# Mutating a helical minibinder against DSP2

The target was inositol diphosphatase DSP2 from flowering plants (Mesangiospermae), and the binder was a 74-residue miniprotein. All structures and all changes in binding described here came from computation, not measurement.

Target sequence: MQLEISPRQRSQQQKEEEGEHQQRAGEEAVGAVFSIEPWVDAAAVLVPPLNFAEVNDGIFRSGFPAADNFAFLLSLKLRSIVYLCPEPYPEENTRFLEQNGIKLHQFGIDGSKELLVNIPEEKIREALKVILDVRNQPVLIHCKRGKHRTGCVVGCLRKLQKWCLTSVFDEYQHFAAAKARSTDQRFMELFDTSSLMHLTASQC

Starting design: GDEEKLAEIERLFEEAKANPDDEEGADRDLDRIFELYMELGGHPEVQKLLRRNRELTQELDEYREEKRKEEKRQ

Co-folded model of the target and the binder:
């Protein structure tokens, strides 16, 4: 059996190019092959994950990506993902990351709406350390819907960047919309950035 | 088992879709669907369910935003 080994999917990209077909030396123009290729759909169908947006150059945000978003994620050339849910990452998503050298950093934050006035400030700090380290960029920050937990992390990032609170809240509310929570905004207002200030200078 | 989880997921999708004005109920349903996905692990349906959850979430967000715009226009 082989092999499946995995395979199928990636097998086609196995650089067989090389050889693709290896034997097509007489085939001549790759351009001619392309002109008859029915594979035009690969470039025309890049579907971003829910609520996708750029935060800064090399820092992106979204809701939970599914497999039909993977081609779009590859186009971002991600080095890492910051995953804010406490549940284990789904198996196919994990496999996608491993196959493409994308590192997962999980900082599980309970999303229960009823529980928390206590967002775990230390997890937000640890997530920001990963996000601000340029060696981890390009980085995608995501939770389930890309609104509350992602919004808190991005809002605290903006506070580190010295945005005024009105602007921080405006960005948060743009994504959370009707679901904006005053507890998230109060968390961002009270978030202590002093221990992280050294990270807002350009990190190399 | 997995069949019971998939049946519950389907019920929750239908409930959320049928009640778009019950924002808290629909969001609870989408959250519960997500929890059930994670319990399914490597089941073949997980990716289809993640996609359906995204699509319904987008539809509900668009519905809610249109209502807000109409109310602001007075």
């Amino acid at each position: 059996m082989q092999l499946e080994i995995s395979p199928r999917q990636r097998s086609q990209q196995q650089k067989e190019e090389e050889g693709e077909h290896q034997q097509r030396a007489g085939e001549e123009a790759v351009g001619a092959v392309f002109s008859i290729e029915p594979w035009v759909d690969a470039a025309a169908v890049l579907v971003p994950p829910l609520n996708f947006a750029e935060v800064n150059d090399g820092i992106f945000r979204s809701g939970f990506p599914a497999a039909d978003n993977f081609a779009f994620l590859l186009s971002l050339k991600l080095r890492s993902i910051v995953y804010l849910c406490p549940e284990p990452y789904p198996e196919e998503n994990t496999r996608f990351l491993e196959q493409n050298g994308i590192k997962l950093h999980q900082f599980g934050i309970d999303g229960s709406k009823e529980l928390l006035v206590n967002i775990p400030e230390e997890k937000i700090r640890e997530a920001l350390k990963v996000i601000l380290d340029v060696r981890n960029q390009p980085v995608l920050i995501h939770c389930k819907r890309g609104k509350h937990r992602t919004g808190c992390v991005v809002g605290c990032l903006r506070k580190l960047q010295k945005w005024c609170l009105t602007s921080v809240f405006d960005e948060y509310q743009h994504f959370a919309a009707a679901k904006a929570r005053s507890t998230d905004q109060r968390f961002m207002e009270l978030f202590d950035t002093s221990s992280l200030m050294h990270l807002t200078a350009s990190q190399c | 088992g997995d069949e019971e989880k998939l049946a519950e997921i389907e019920r929750l999708f239908e409930e959320a879709k049928a009640n778009p004005d019950d924002e808290e109920g629909a969001d609870r349903d989408l959250d519960r669907i997500f929890e059930l996905y994670m319990e399914l692990g490597g089941h073949p349906e997980v990716q289809k369910l993640l996609r359906r959850n995204r699509e319904l979430t987008q539809e509900l967000d668009e519905y809610r935003e249109e209502k807000r715009k109409e109310e602001k226009r007075q």

The starting design lay against the target with its second and third helices. From helix 2, D27 and D31 formed salt bridges with target K179 and R145, respectively. F34 and M38 met target F64, with F34 also resting against target K144.

From helix 3, Q47 hydrogen-bonded to target N93 and the backbone of target A67, while the binder's L50 sat against target F64 and A66. R54 paired with target D68, and D61 with target K147. T57 and Q58 touched the target's own L50.

Each candidate was made from the best design so far, called the parent, and compared with it. Mutations always refer to the binder.

## Candidate 1: F34→D and G42→K

Honestly, the F34→D, G42→K mutant looked like a big step backward in predicted binding. It could not be placed on the target reliably. In the parent, F34 on helix 2 lay against target F64 and K144, while G42, in a loop, only grazed target E91. Aspartate plausibly suited that aromatic contact poorly, but this candidate could not separate the two mutations.

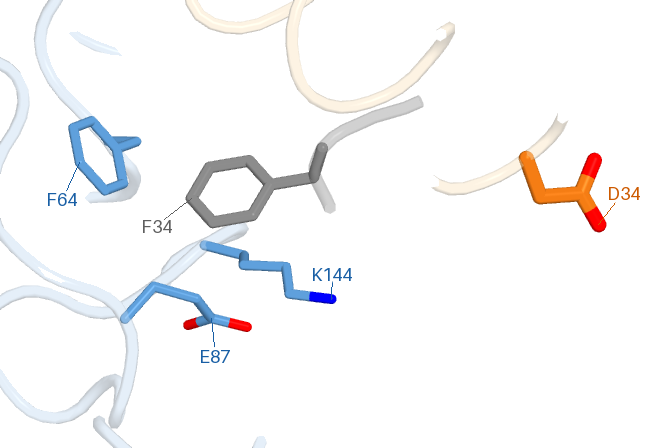
F34→D overlaid on the parent's pose near target F64, E87 and K144, with the old side chain gray, the new one orange and target residues blue. Only one of the repeated predictions is pictured each time, with dashes for its possible hydrogen bonds; the text follows the consensus of the predictions, so the two can differ.

## Candidate 2: F34→W

Introducing F34→W was predicted to lower binding to the target. The binding mode became uncertain, so no new contacts could be assigned. Tryptophan kept the aromatic character but added bulk, suggesting that the space beside target F64 and K144 was sensitive to shape as well as hydrophobicity.

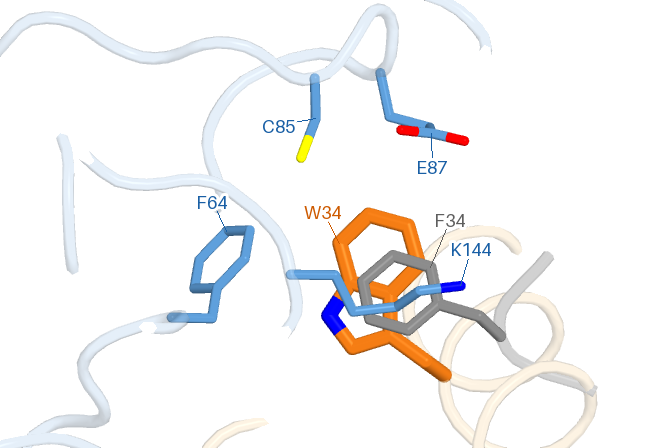
F34→W beside target F64, C85, E87 and K144.

## Candidate 3: F34→I and Q47→R

With F34→I and Q47→R, the modelled complex seemed much more loosely bound. No dependable arrangement emerged. Isoleucine replaced the flat ring beside target F64 with a branched chain. On helix 3, arginine replaced the amide that had hydrogen-bonded to target A67 and N93. Either mutation could have caused the loss.

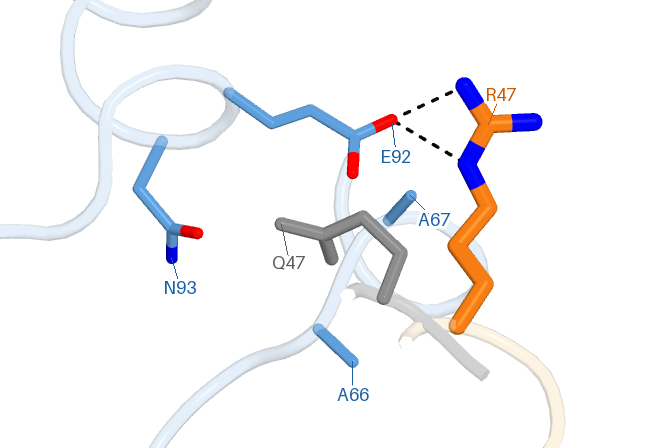
Q47→R among target A66, A67, E92 and N93.

## Candidate 4: N53→W

With N53→W, the predicted affinity of the binder for the target rose sharply. N53, on helix 3, had made no consistent contact with the target. Tryptophan reached target L50, K144 and R145.

Lysine and arginine carry their charges on long, partly nonpolar side chains, against which an aromatic ring can lie. The indole probably filled unused space between those chains and the leucine. This candidate became the parent.

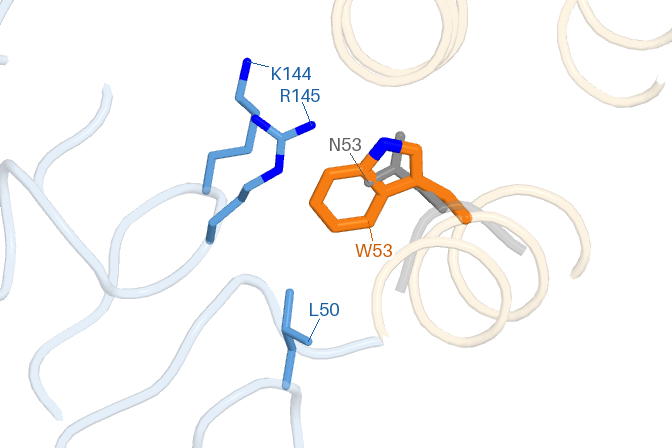
N53→W facing target L50, K144 and R145.

## Candidate 5: D31→E

Tried D31→E; binding to the target dropped steeply, per the model. In the new parent, D31 on helix 2 formed salt bridges with both target K144 and R145. Glutamate kept both and also leaned against K144, so the contacts did not explain the loss. Its extra methylene may have made for a more strained fit.

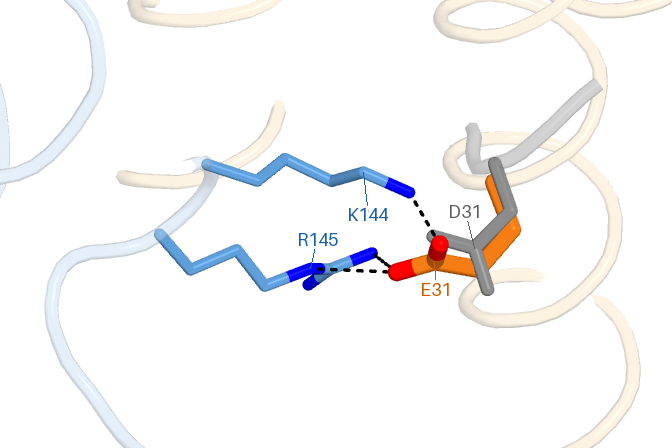
D31→E next to target K144 and R145.

## Candidate 6: D31→V

Honestly, the D31→V mutant looked like a major setback in computed binding. Its position on the target was unresolved. Valine had no carboxylate to offer target K144 and R145. Together with the glutamate result, this suggested that the site needed both a negative charge and aspartate's short reach.

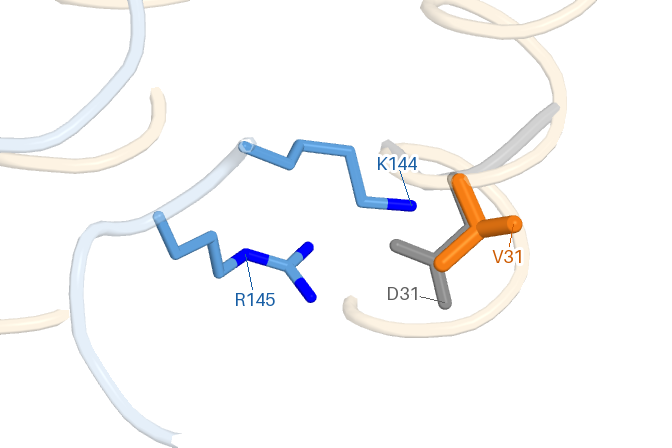
D31→V overlaid on the parent's pose, with target K144 and R145.

## Candidate 7: L30→N

Introducing L30→N was expected to lower binding to the target greatly. The model found no trustworthy placement. L30, on helix 2, had only brushed target R145, which hardly accounted for so large an effect. Leucine may have supported the binder's own helical bundle, a role for which polar asparagine, a weak helix former, is poorly suited.

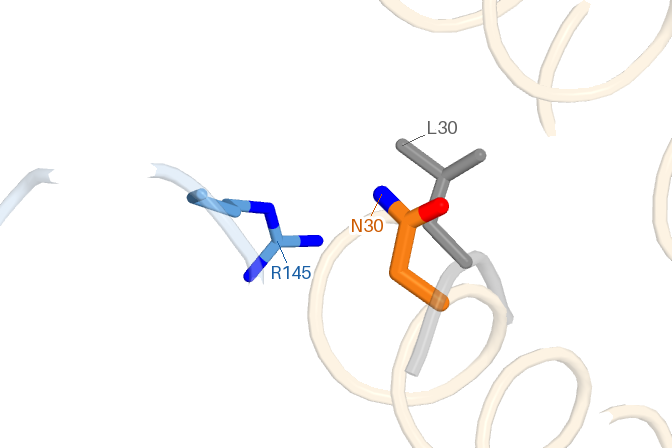
L30→N overlaid on the parent's pose, near target R145.

## Candidate 8: F34→D

With F34→D alone, the predicted complex seemed far more loosely bound. Again, no reliable binding mode was found. Aspartate was therefore damaging without G42→K, at least in this parent. Even with target K144 nearby, a carboxylate apparently could not replace the ring against target F64. Of the residues tried at position 34, phenylalanine seemed the best match in size and shape.

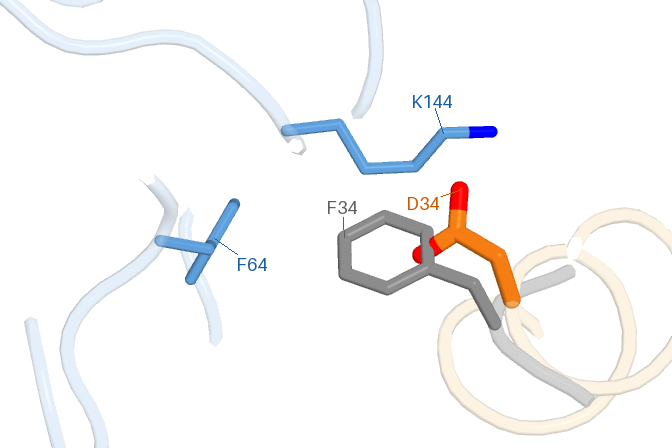
F34→D overlaid on the parent's pose, beside target F64 and K144.

## Candidate 9: R54→K

With R54→K, the computed affinity stayed about where it was. Arginine, on helix 3, had touched target L50, paired with target D68 and hydrogen-bonded to target N69. Lysine kept only the D68 salt bridge and rested against target A66.

Elsewhere, binder Q47 lost its hydrogen bonds to target A67 and N93, and binder R64 came near the like-charged target K179. The retained salt bridge may have mattered more than these shifts. The parent was kept.

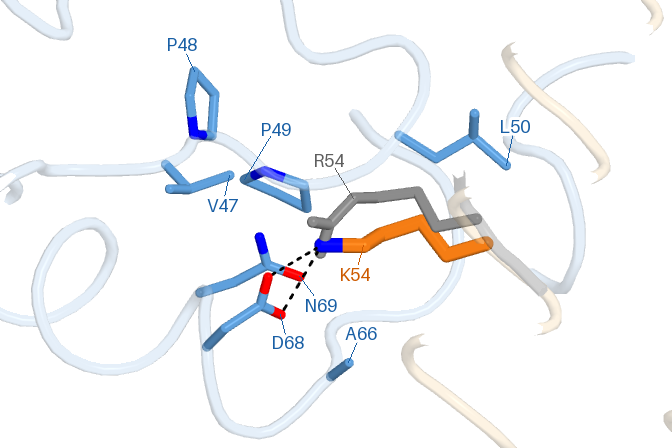
R54→K with target P49, L50, A66, D68 and N69.

## Candidate 10: D27→T and T57→F

Tried D27→T with T57→F; binding to the target fell heavily, per the model. The complex had no well-defined arrangement. Threonine removed the helix 2 charge that had paired with target K179. Phenylalanine put a large ring on helix 3 where a small side chain had met target L50. Lost attraction and crowding were both plausible, and neither was isolated.

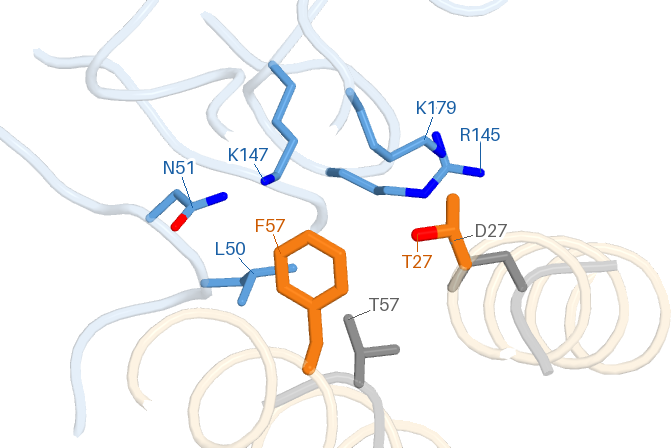
T57→F and D27→T near target L50, R145, K147 and K179.

## Candidate 11: L49→H and R64→W

Honestly, the L49→H, R64→W mutant looked like an improvement in predicted binding. Both positions lay on helix 3, and neither had been in regular contact with the target. H49 still made none, while W64 lightly touched target K179.

Binder E23 gained a salt bridge with target K179, and binder D27 gained one with target R145, although binder Q47 lost its hydrogen bonds. Removing a positive charge near K179 may have helped, but neither mutation was tested alone. Both were carried into the new parent.

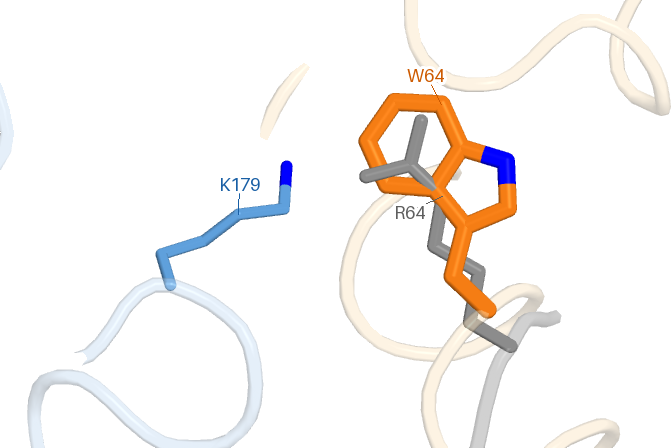
R64→W near target K179.

## Candidate 12: E35→K

Introducing E35→K was predicted to leave binding to the target essentially intact. Neither side chain at this helix 2 position made a lasting contact with the target, which probably explained why a full charge reversal was tolerated. The mutation was not kept.

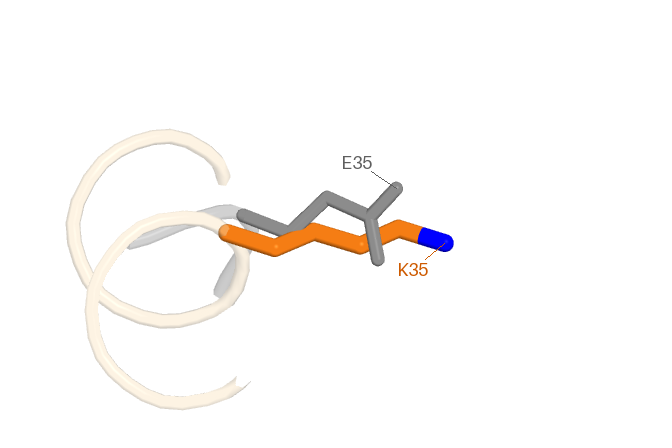
E35→K, with no target residue close enough to be drawn.

## Candidate 13: R54→H

With R54→H, the modelled complex seemed much less tightly bound. Arginine had lain against target P49 and L50 and paired with target D68. Histidine kept the leucine contact and hydrogen-bonded to the backbone of target F64, but lost P49 and the salt bridge. Binder L50 also lost contact with target F64.

Binder R51 picked up a salt bridge to D68, evidently without making up the difference. Since lysine had been tolerated, position 54 appeared to need a long, positive side chain, whereas histidine is shorter and mostly neutral.

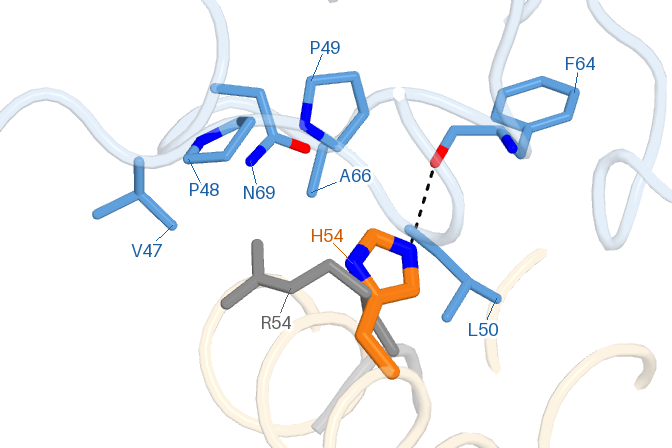
R54→H among target P49, L50, F64, A66 and N69.

## Candidate 14: Y37→T

With Y37→T, the expected affinity of the binder for the target rose. Tyrosine, on helix 2, had rested against target P90, whereas threonine made no persistent contact. Binder V46 now met P90 instead, and binder Q47 regained its hydrogen bonds to target N93 and the A67 backbone. Removing the bulky ring may have let helix 3 settle better against the target. This candidate became the parent.

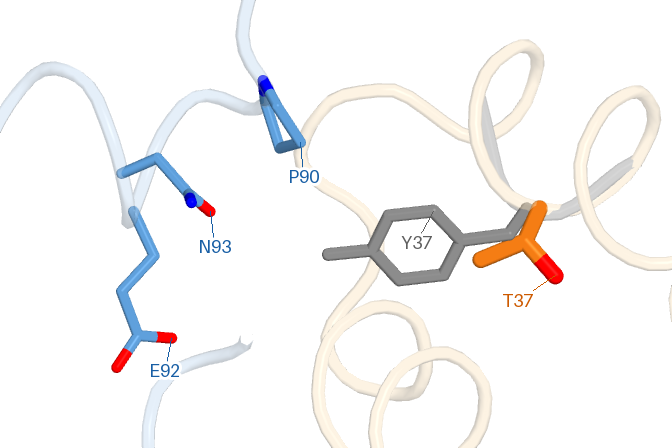
Y37→T near target P90, E92 and N93.

## Candidate 15: D27→E

Tried D27→E; binding to the target held roughly steady, per the model. Aspartate had formed salt bridges with target R145 and K179, plus a backbone hydrogen bond with R145. Glutamate only skimmed those residues. The contacts did not explain this tolerance, although keeping a negative charge near the basic patch may have sufficed. The parent was retained.

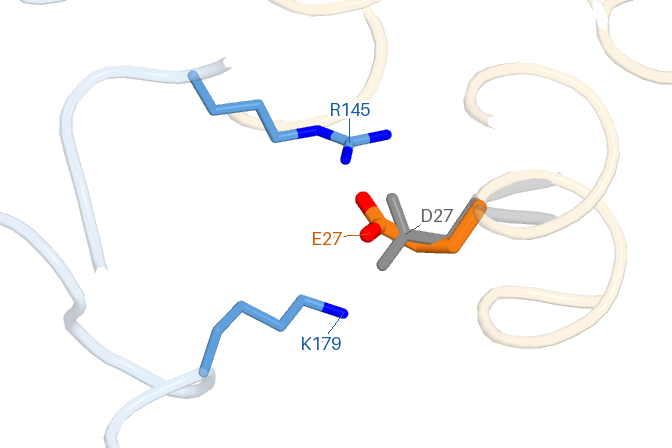
D27→E near target R145 and K179.

## Candidate 16: G42→A

Honestly, the G42→A mutant looked like a wash for predicted binding. The loop glycine had just reached target E91, and alanine's methyl group made fuller contact. That small addition against a charged residue apparently contributed little, and G42 stayed.

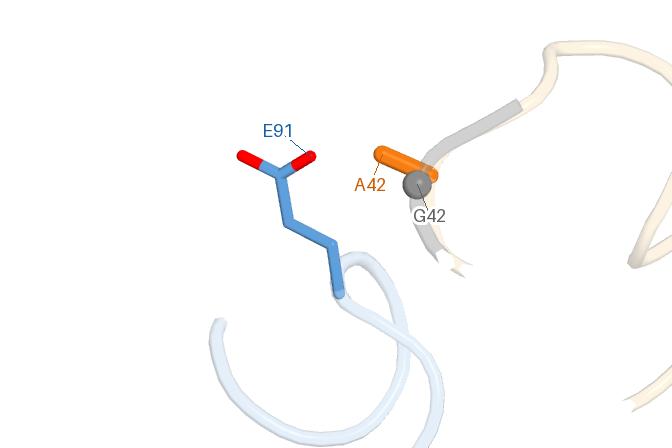
G42→A beside target E91.

## Candidate 17: E23→L and L50→V

Introducing E23→L and L50→V was computed to weaken binding to the target. On helix 2, leucine gave up E23's salt bridge to target K179 and only grazed target A178. On helix 3, the shorter valine still met target A66 but no longer reached target F64. Binder E24 gained a salt bridge with target K113, apparently too little to compensate. Either mutation could have been responsible.

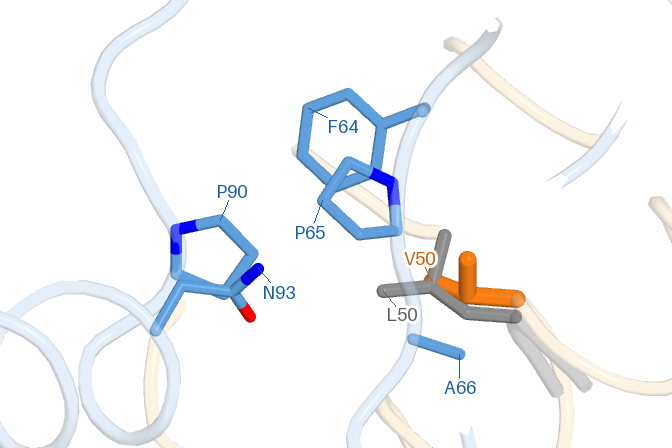
L50→V with target F64, P65, A66, P90 and N93.

## Candidate 18: W53→A

With W53→A, the complex seemed more loosely bound in the prediction. Alanine lost the indole's contacts with target L50, K144 and R145. Binder D31 also lost its salt bridge to K144, and binder D27 its backbone hydrogen bond with R145. As both asparagine and alanine fared worse, the large ring probably filled this site and may have steadied the neighboring polar contacts.

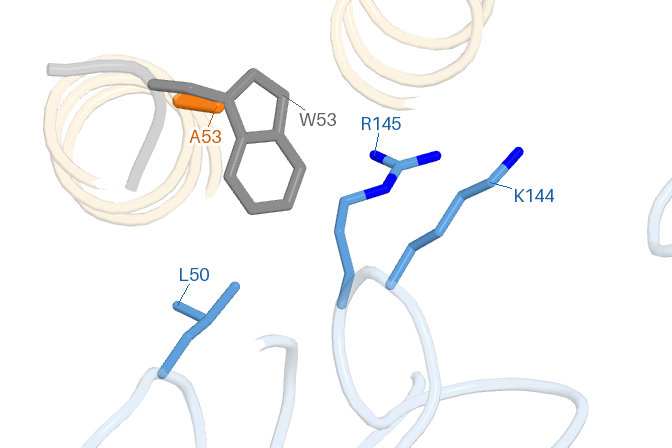
W53→A facing target L50, K144 and R145.

## The final design

Candidate 14 was the best overall, carrying Y37→T, L49→H, N53→W and R64→W. It was predicted to bind far better than the starting design, with a confidently modelled interface.

Final sequence: GDEEKLAEIERLFEEAKANPDDEEGADRDLDRIFELTMELGGHPEVQKHLRRWRELTQELDEYWEEKRKEEKRQ

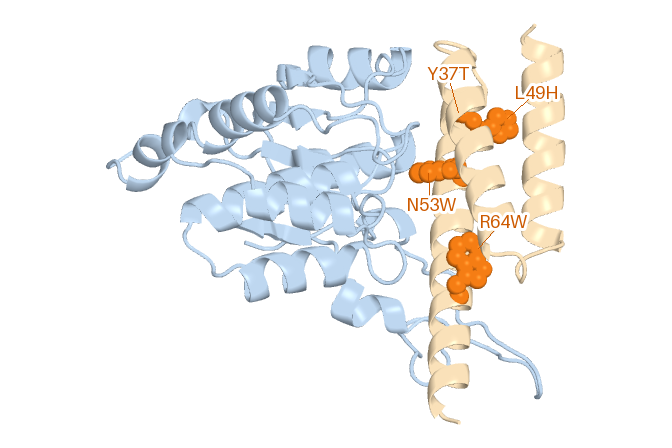
The final complex, with the target pale blue, the binder pale orange and side chains that differ from the start as orange spheres.

## What this target wants from a binder

The predictions favored a hydrophobic center on target F64, met by binder F34, M38 and L50. Position 34 did best as phenylalanine, with both tryptophan and aspartate faring worse. They also favored a large aromatic at binder position 53, where tryptophan lay against target L50, K144 and R145.

Around that center, the favored charges complemented the target's. Binder E23, D27, D31 and D61 faced the basic patch of target K144, R145, K147 and K179. Position 31 needed aspartate rather than glutamate or valine, while position 27 accepted either acid. Opposite target D68, position 54 worked as arginine or lysine, but not histidine.

Near target P90, the predictions preferred threonine to bulky tyrosine at binder position 37, with binder V46 and Q47 making the contacts instead. They also argued against replacing binder L30 with a polar residue such as asparagine, despite how little it touched the target.